Interviewer: The target is a DUF721 domain-containing protein from Actinomycetota.

Target sequence: MNANRGPQRIDASLEKLLGNLNAPSVDVLDVIFRAWGSIVGPDLAEHTRPGSIDGDLLTVTADDPTWAAEFRWLEKEVVARLAEATGSDRIHRLHVRVSRGS

Starting binder sequence: MKFPYEFAFIIKDSKDLKAEVHAFKSESGNIIVLIEVLKKGKPHENIFIPLDENMTEKKAEKMAEKFAKAFLEQVKKGPKNLSKSFSEFLENQ

Structure prediction before any mutation:
Amino acid sequence: MNANRGPQRIDASLEKLLGNLNAPSVDVLDVIFRAWGSIVGPDLAEHTRPGSIDGDLLTVTADDPTWAAEFRWLEKEVVARLAEATGSDRIHRLHVRVSRGS
Amino acid sequence: MKFPYEFAFIIKDSKDLKAEVHAFKSESGNIIVLIEVLKKGKPHENIFIPLDENMTEKKAEKMAEKFAKAFLEQVKKGPKNLSKSFSEFLENQ
Repeated sequence: MNANRGPQRIDASLEKLLGNLNAPSVDVLDVIFRAWGSIVGPDLAEHTRPGSIDGDLLTVTADDPTWAAEFRWLEKEVVARLAEATGSDRIHRLHVRVSRGS
Repeated sequence: MKFPYEFAFIIKDSKDLKAEVHAFKSESGNIIVLIEVLKKGKPHENIFIPLDENMTEKKAEKMAEKFAKAFLEQVKKGPKNLSKSFSEFLENQ
């Protein structure tokens, strides 16, 4: 009735959402966010975190420029580990940026 | 795999453009927000955004709404490097 509200609540159906998207599966996303340390190793995991995912591109946030450079140095290895961990090559591009809010 | 579903809503920008926002919690406790922009009822752009794992559901919903509105604005501008432009916005929040 009150359709003049801003956001409207909707019924959620992950199956319909996945059927309409050309994006990574929920399983791939869960592995990336749940197992980040296994993908990049404990040192990088303490200083980086997975950010947004747009198509085949994962944005990674690093604590400072030194750790961003370290991550970029290992980018090919990280992409390979992403593919192994997720069982998918849908994410094969990385963009590393530095957080300025810490 | 099954996730606890947190919330979902629609933001209508115009007759031909809207954002569907879905949020679910990963097993690590992160809330993952999916923003899908539909143009004329068809998928146009989408983005997945993890939120801070210690964020309350109510705060997460407000933040997701803010991000979805901002993403809609970026989509309307049409930059080629949409994810980079929007990542800059997210960092400033």

Designer: Every structure here, and every effect of a sequence change, is computed rather than measured.

Interviewer: Take S28T, in a binder loop. The starting design is our reference, and it has no reliable placement on the target, so S28 has no known partner. True or false: this swap favors binding.

Designer: False; predicted binding is essentially unaffected. T28 rests against target R34, but that brings no clear gain, and the reference stays.

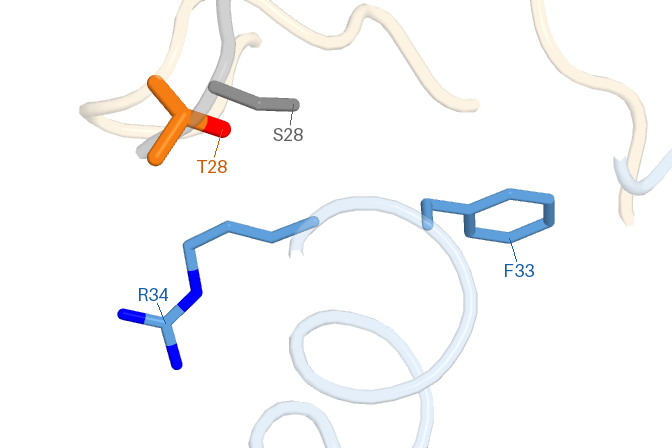
S28T near target F33 and R34, with the old side chain gray, the new one orange and target residues blue. Each close-up shows one of several predicted models, with close polar atoms joined by dashes; only those that persist from model to model count as bonds in the text.

Interviewer: Is A8G, in the binder's first strand, harmful or helpful? A8 has no assignable contacts either.

Designer: Neither, apparently. With the methyl group removed, the prediction still cannot settle where the binder sits.

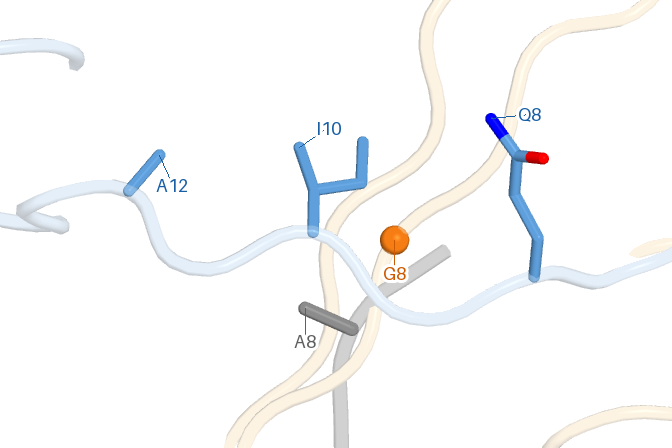
A8G with target Q8, I10 and A12.

Interviewer: S28T+E36Q+N46E changes that loop and the third and fourth strands, all without known partners. Stronger binder, weaker binder or no change?

Designer: Weaker, as predicted. A negative charge effectively moves from binder position 36 to 46, but the placement remains uncertain, so contacts cannot explain the loss.

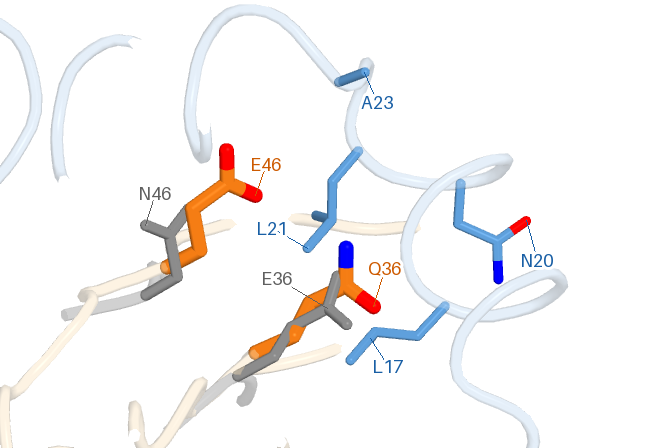
N46E and E36Q with target L17, N20, L21 and A23.

Interviewer: Does A8T+I10T+E27D represent an improvement? It alters two first-strand residues and a loop residue, none with established contacts.

Designer: No, a predicted regression. The strand becomes more polar and the loop's acid shorter, but no trustworthy complex emerges to show which matters.

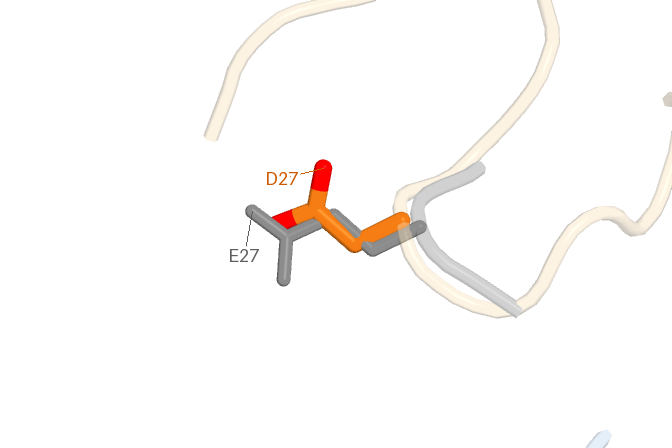
E27D, with the old binder laid onto the new pose and no target residue close enough to draw.

Interviewer: Label F3L beneficial, detrimental or neutral. F3 lies in the binder's N-terminal loop, with no known partner.

Designer: Neutral in the prediction. Trading an aromatic ring for a branched hydrophobic side chain leaves the docking unresolved.

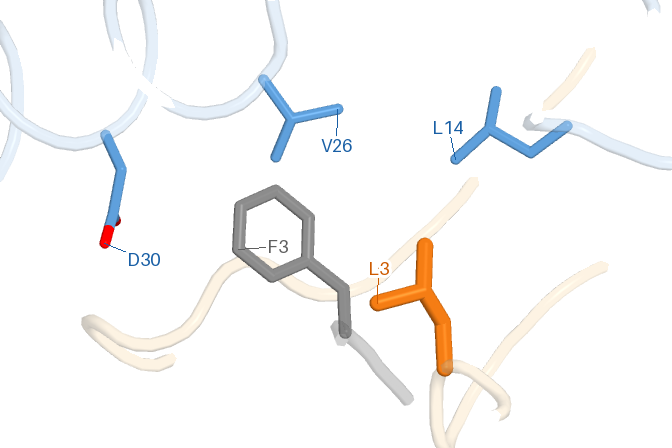
F3L with target L14, V26 and D30.

Interviewer: E36D shortens a third-strand acid whose contacts are unknown. Is binding preserved, improved or reduced?

Designer: Predicted binding is reduced. Aspartate generally suits strands less well than glutamate, which could matter, though there is no dependable interface to inspect.

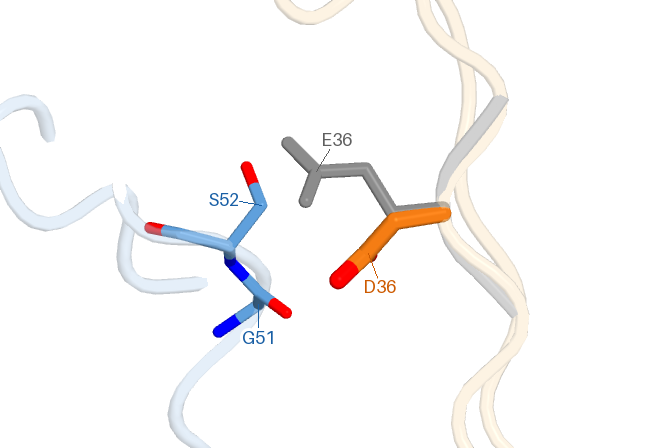
E36D with target G51 and S52, the old binder laid onto the new pose.

Interviewer: F3Y+E53P+E91D changes two binder loops and the second helix, again without defined contacts. True or false: it favors binding.

Designer: False; binding is expected to stay about level. The complex remains uncertain, and opposing effects could be hidden among these swaps.

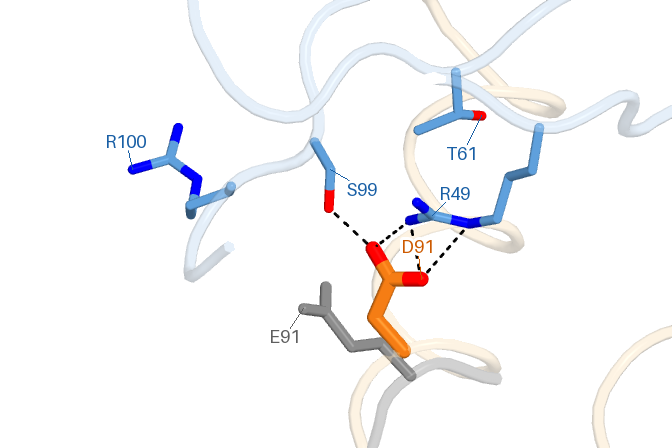
E91D with target R49, T61, S99 and R100, the old binder laid onto the new pose.

Interviewer: F48Y+E61Q+S87A alters the fourth strand and both helices, at residues with no assigned partners. Harmful or helpful?

Designer: Harmful, according to the prediction. The binder still finds no convincing position, so I cannot single out a swap. We keep the starting design.

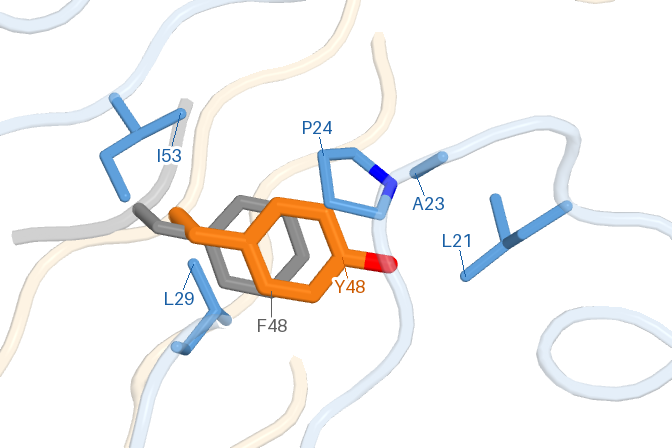
F48Y with target L21, A23, P24, L29 and I53.

Interviewer: A8G+S26T+F48I changes the first, second and fourth strands, where the old contacts are likewise unknown. Stronger, weaker or no change?

Designer: A much stronger predicted binder, and the new reference. A defined interface appears. Binder T26 touches and hydrogen-bonds to target D30. Binder I48 lies against target L29 and forms a backbone hydrogen bond with target I53, while G8 makes no consistent contact.

Isoleucine and threonine both favor strands, and isoleucine may fit this hydrophobic spot better than a ring. A8G did little alone, but the credit belongs to the combination.

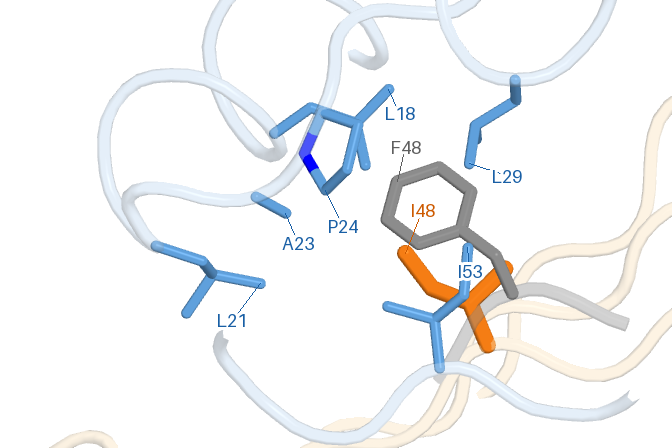
F48I with target L18, L21, A23, P24, L29 and I53.

Interviewer: Consider I48V+I49T+E91Q. Binder I48 has those contacts, and I49 grazes target S52. Binder E91 hydrogen-bonds to target T61 and forms a salt bridge with R97. Is this an improvement?

Designer: No, a predicted regression, with a shifted pose. V48 keeps the same partners and T49 meets target S52. Q91 lies against target R97 and S99, without the salt bridge or the T61 bond. Binder N30 also loses its hydrogen bond to target D30. The missing charge or the smaller side chain at 48 could be responsible.

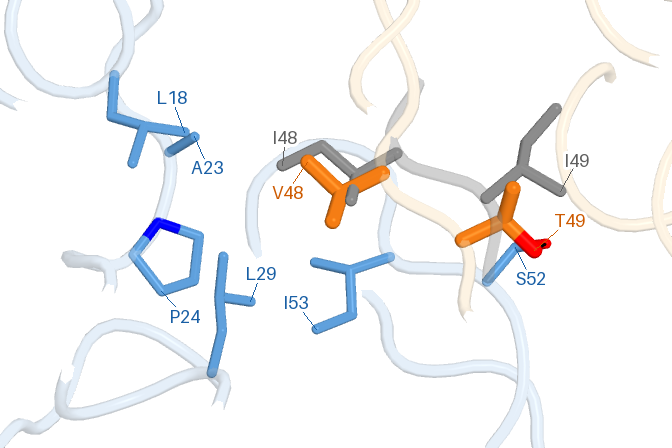
I48V and I49T with target L18, A23, P24, L29, S52 and I53.

Interviewer: Binder E88, in the second helix, leans against target R97. Is E88A beneficial, detrimental or neutral?

Designer: Neutral, as modelled. Alanine hardly reaches the arginine, and binder S83 loses a hydrogen bond to target D54. Those contacts seem dispensable here. The reference stays.

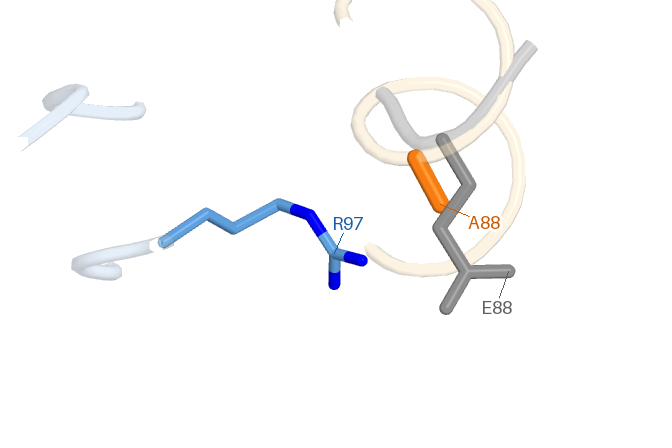
E88A with target R97.

Interviewer: Binder F3 has no lasting target contact in the reference. Does F3Y preserve, improve or reduce binding?

Designer: It preserves predicted binding. Y3 reaches target V26, and binder E6 is no longer close to the like-charged target D11. Both sound useful, yet neither yields a clear gain, so we keep F3.

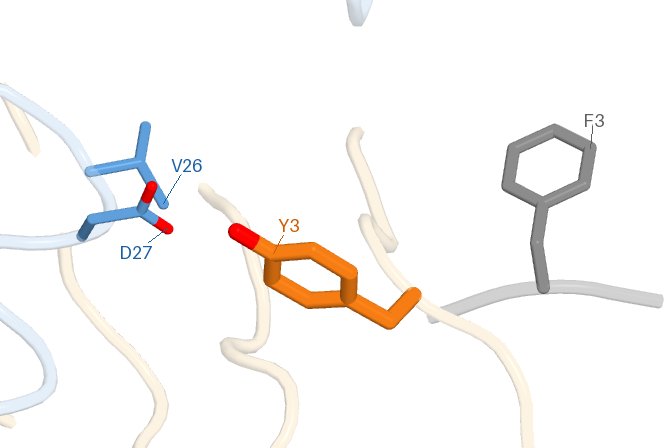
F3Y with target V26 and D27, the old binder laid onto the new pose.

Interviewer: Binder K84, in the second helix, rests against target H95. True or false: K84E favors binding.

Designer: True, in the prediction, and it becomes the reference. E84 keeps the contact and adds a hydrogen bond to H95. With target R97 nearby, an acid probably also suits the local charge better than lysine.

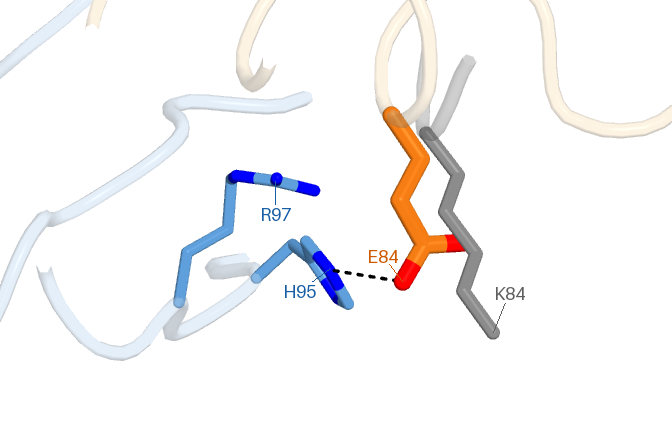
K84E with target H95 and R97.

Interviewer: In K2M+P4R+E57L, binder K2 brushes target R9 and I10, and P4 brushes target P7 and Q8. E57, in the first helix, has no regular partner. Harmful or helpful?

Designer: Very harmful, the prediction suggests. The pose shifts, M2 and L57 make no sustained contacts, and R4 only skims target I10. Binder E91 gains a salt bridge with target R97, while binder N30 loses its bond to target D30. Proline may have been restraining the binder's tail, but the contacts poorly explain so large a drop.

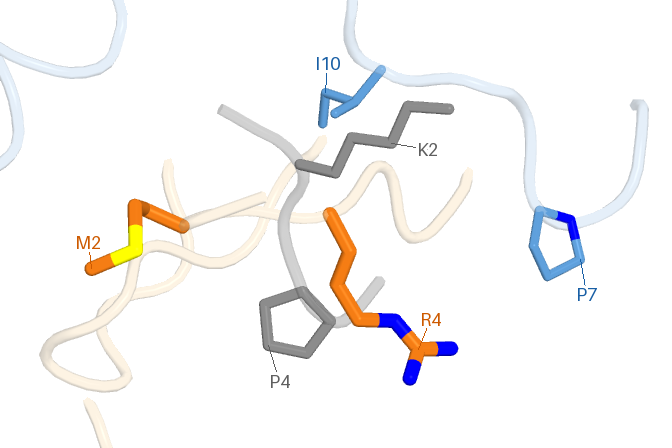
K2M and P4R with target P7 and I10, the old binder laid onto the new pose.

Interviewer: Back to S28T, now that binder S28 hydrogen-bonds to target D30 and touches R34. Stronger, weaker or no change?

Designer: No real predicted change. T28 retains both interactions and fits more closely against D30, and binder N30 gains a bond to that aspartate's backbone. Either hydroxyl side chain seems adequate, so serine stays.

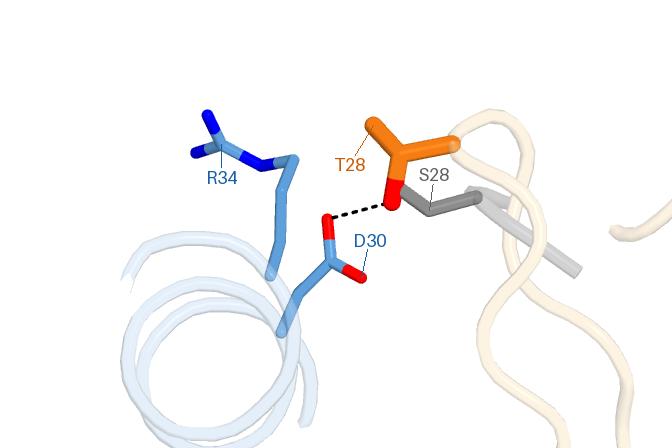
S28T with target D30 and R34.

Interviewer: K2T+P4S+P50E changes those lightly touching tail residues again, plus fourth-strand P50, which sits against target F33 and G51. Is it an improvement?

Designer: No, a large predicted regression, and the binder no longer docks reliably. Glutamate would put a charge where proline met an aromatic ring, a plausible cost. But both variants that replace binder K2 and P4 fare badly, so I cannot blame P50E alone.

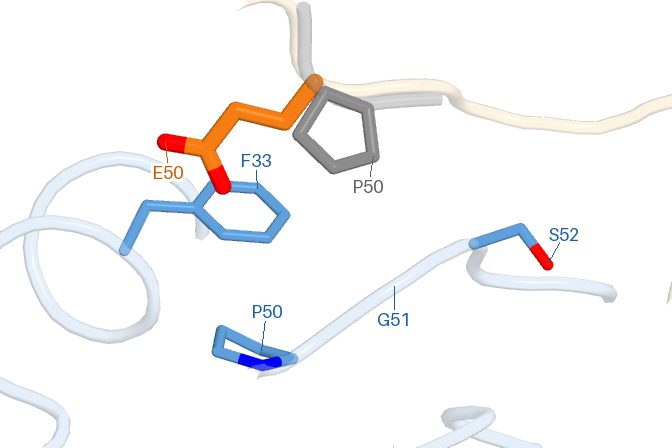
P50E with target F33, P50, G51 and S52, the variant laid onto the earlier design's pose.

Interviewer: What about I49T alone? Binder I49 still only grazes target S52. Beneficial, detrimental or neutral?

Designer: Beneficial, as computed, and it joins the reference. T49 sits against S52 and hydrogen-bonds to it. Threonine keeps isoleucine's strand-friendly branching while offering a hydroxyl to a polar neighbor, which likely explains the gain.

Elsewhere, binder S83 bonds to target T59, and binder E91 trades target T61 for an R97 salt bridge and an S99 hydrogen bond. The earlier loss with I48V+I49T+E91Q therefore probably involves the other swaps.

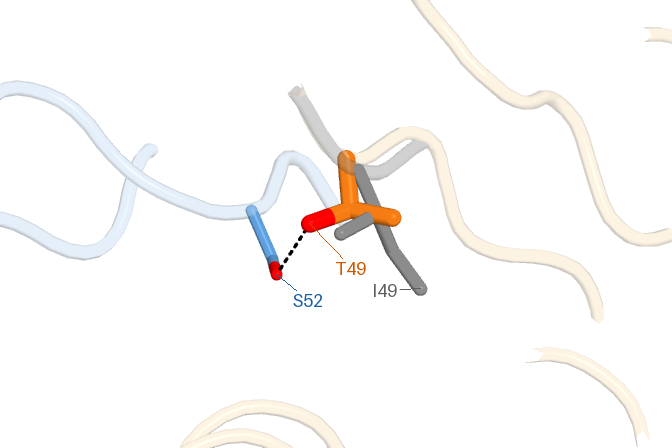
I49T with target S52.

Interviewer: In F24A+N30V, second-strand F24 contacts target I10, L14, V26 and L29, while third-strand N30 hydrogen-bonds to target D30. Is binding preserved, improved or reduced?

Designer: Improved, in the prediction, making this the reference. A24 just reaches target L14, while V30 nestles against target D30, F33 and R34. The pose shifts: binder F3 meets target V26, binder E6 bonds to the backbone of target L14, and binder G8 pairs backbones with target I10. Binder S83 loses its bond to target T59, and S28 and E84 lose some packing.

Removing the ring may let the target settle differently while valine adds hydrophobic contact, but neither swap is tested alone.

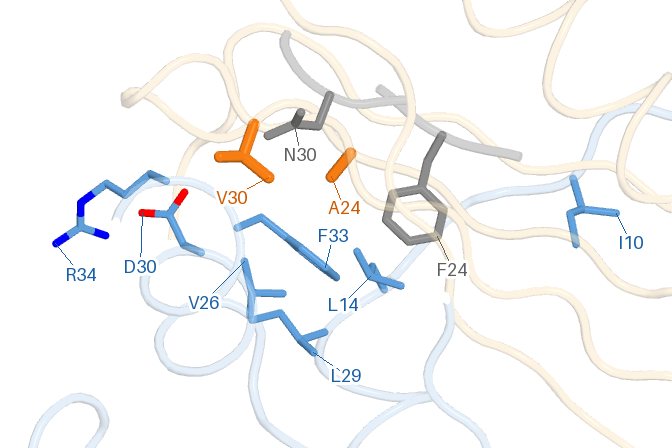
N30V and F24A with target I10, L14, V26, L29, D30, F33 and R34.

Interviewer: Binder I47, in the fourth strand, lies against target S52. True or false: I47E favors binding.

Designer: False; it is predicted to disfavor binding. E47 hydrogen-bonds to S52 but brings its negative charge near target D54. Binder T49 loses its own S52 bond, and binder L34 and I48 lose packing with target L18 and I53, respectively. Charge repulsion and that loosening probably outweigh the new contacts, including those of binder S87 with target S52 and T59.

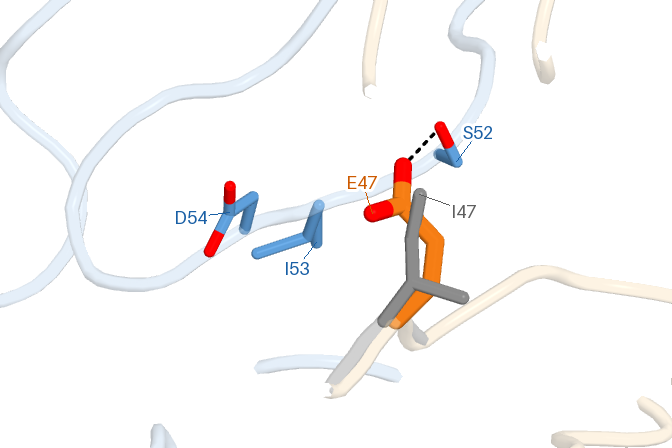
I47E with target S52, I53 and D54.

Interviewer: Which design comes out best overall?

Designer: The one carrying A8G+F24A+S26T+N30V+F48I+I49T+K84E. Its predicted binding is far better than the start's, and its interface is modelled with confidence.

Final binder sequence: MKFPYEFGFIIKDSKDLKAEVHAAKTESGVIIVLIEVLKKGKPHENIITPLDENMTEKKAEKMAEKFAKAFLEQVKKGPKNLSESFSEFLENQ

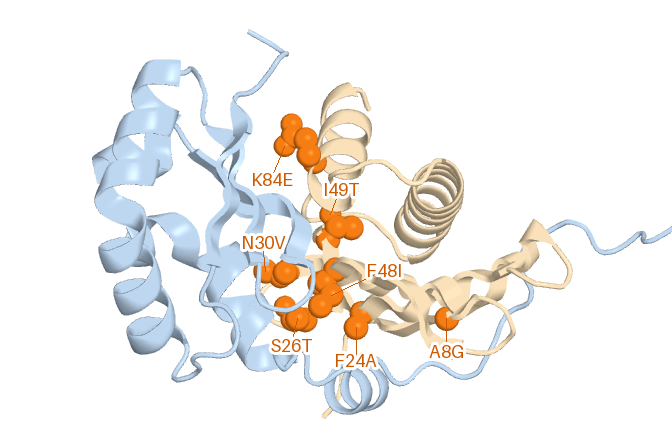
The whole final complex, target pale blue and binder pale orange, with side chains that differ from the start as orange spheres.

Interviewer: What does this target want from a binder?

Designer: The predictions favor a hydrophobic sheet face against the target's helices. Binder V30, I32, L34, I48 and P50 together cover target L14, L17, L18, L21, L29 and F33. Small alanine at binder position 24 works alongside valine at 30. Backbone hydrogen bonds join binder I48 to target I53, and binder G8 and I10 to target I10 and Q8, respectively.

Around that face, they favor hydroxyl side chains, with binder T26 and S28 meeting target D30 and binder T49 meeting target S52. They also favor acids on the second helix, where binder E84 and E91 engage target H95, R97 and S99.

They argue against an acid at binder position 47, near target D54. More tentatively, since these changes come only in combinations, they discourage replacing binder K2, P4 or P50, shrinking I48 or neutralizing E91. An added hydrogen bond is not enough for a predicted gain when the side chain carries the wrong charge for its surroundings.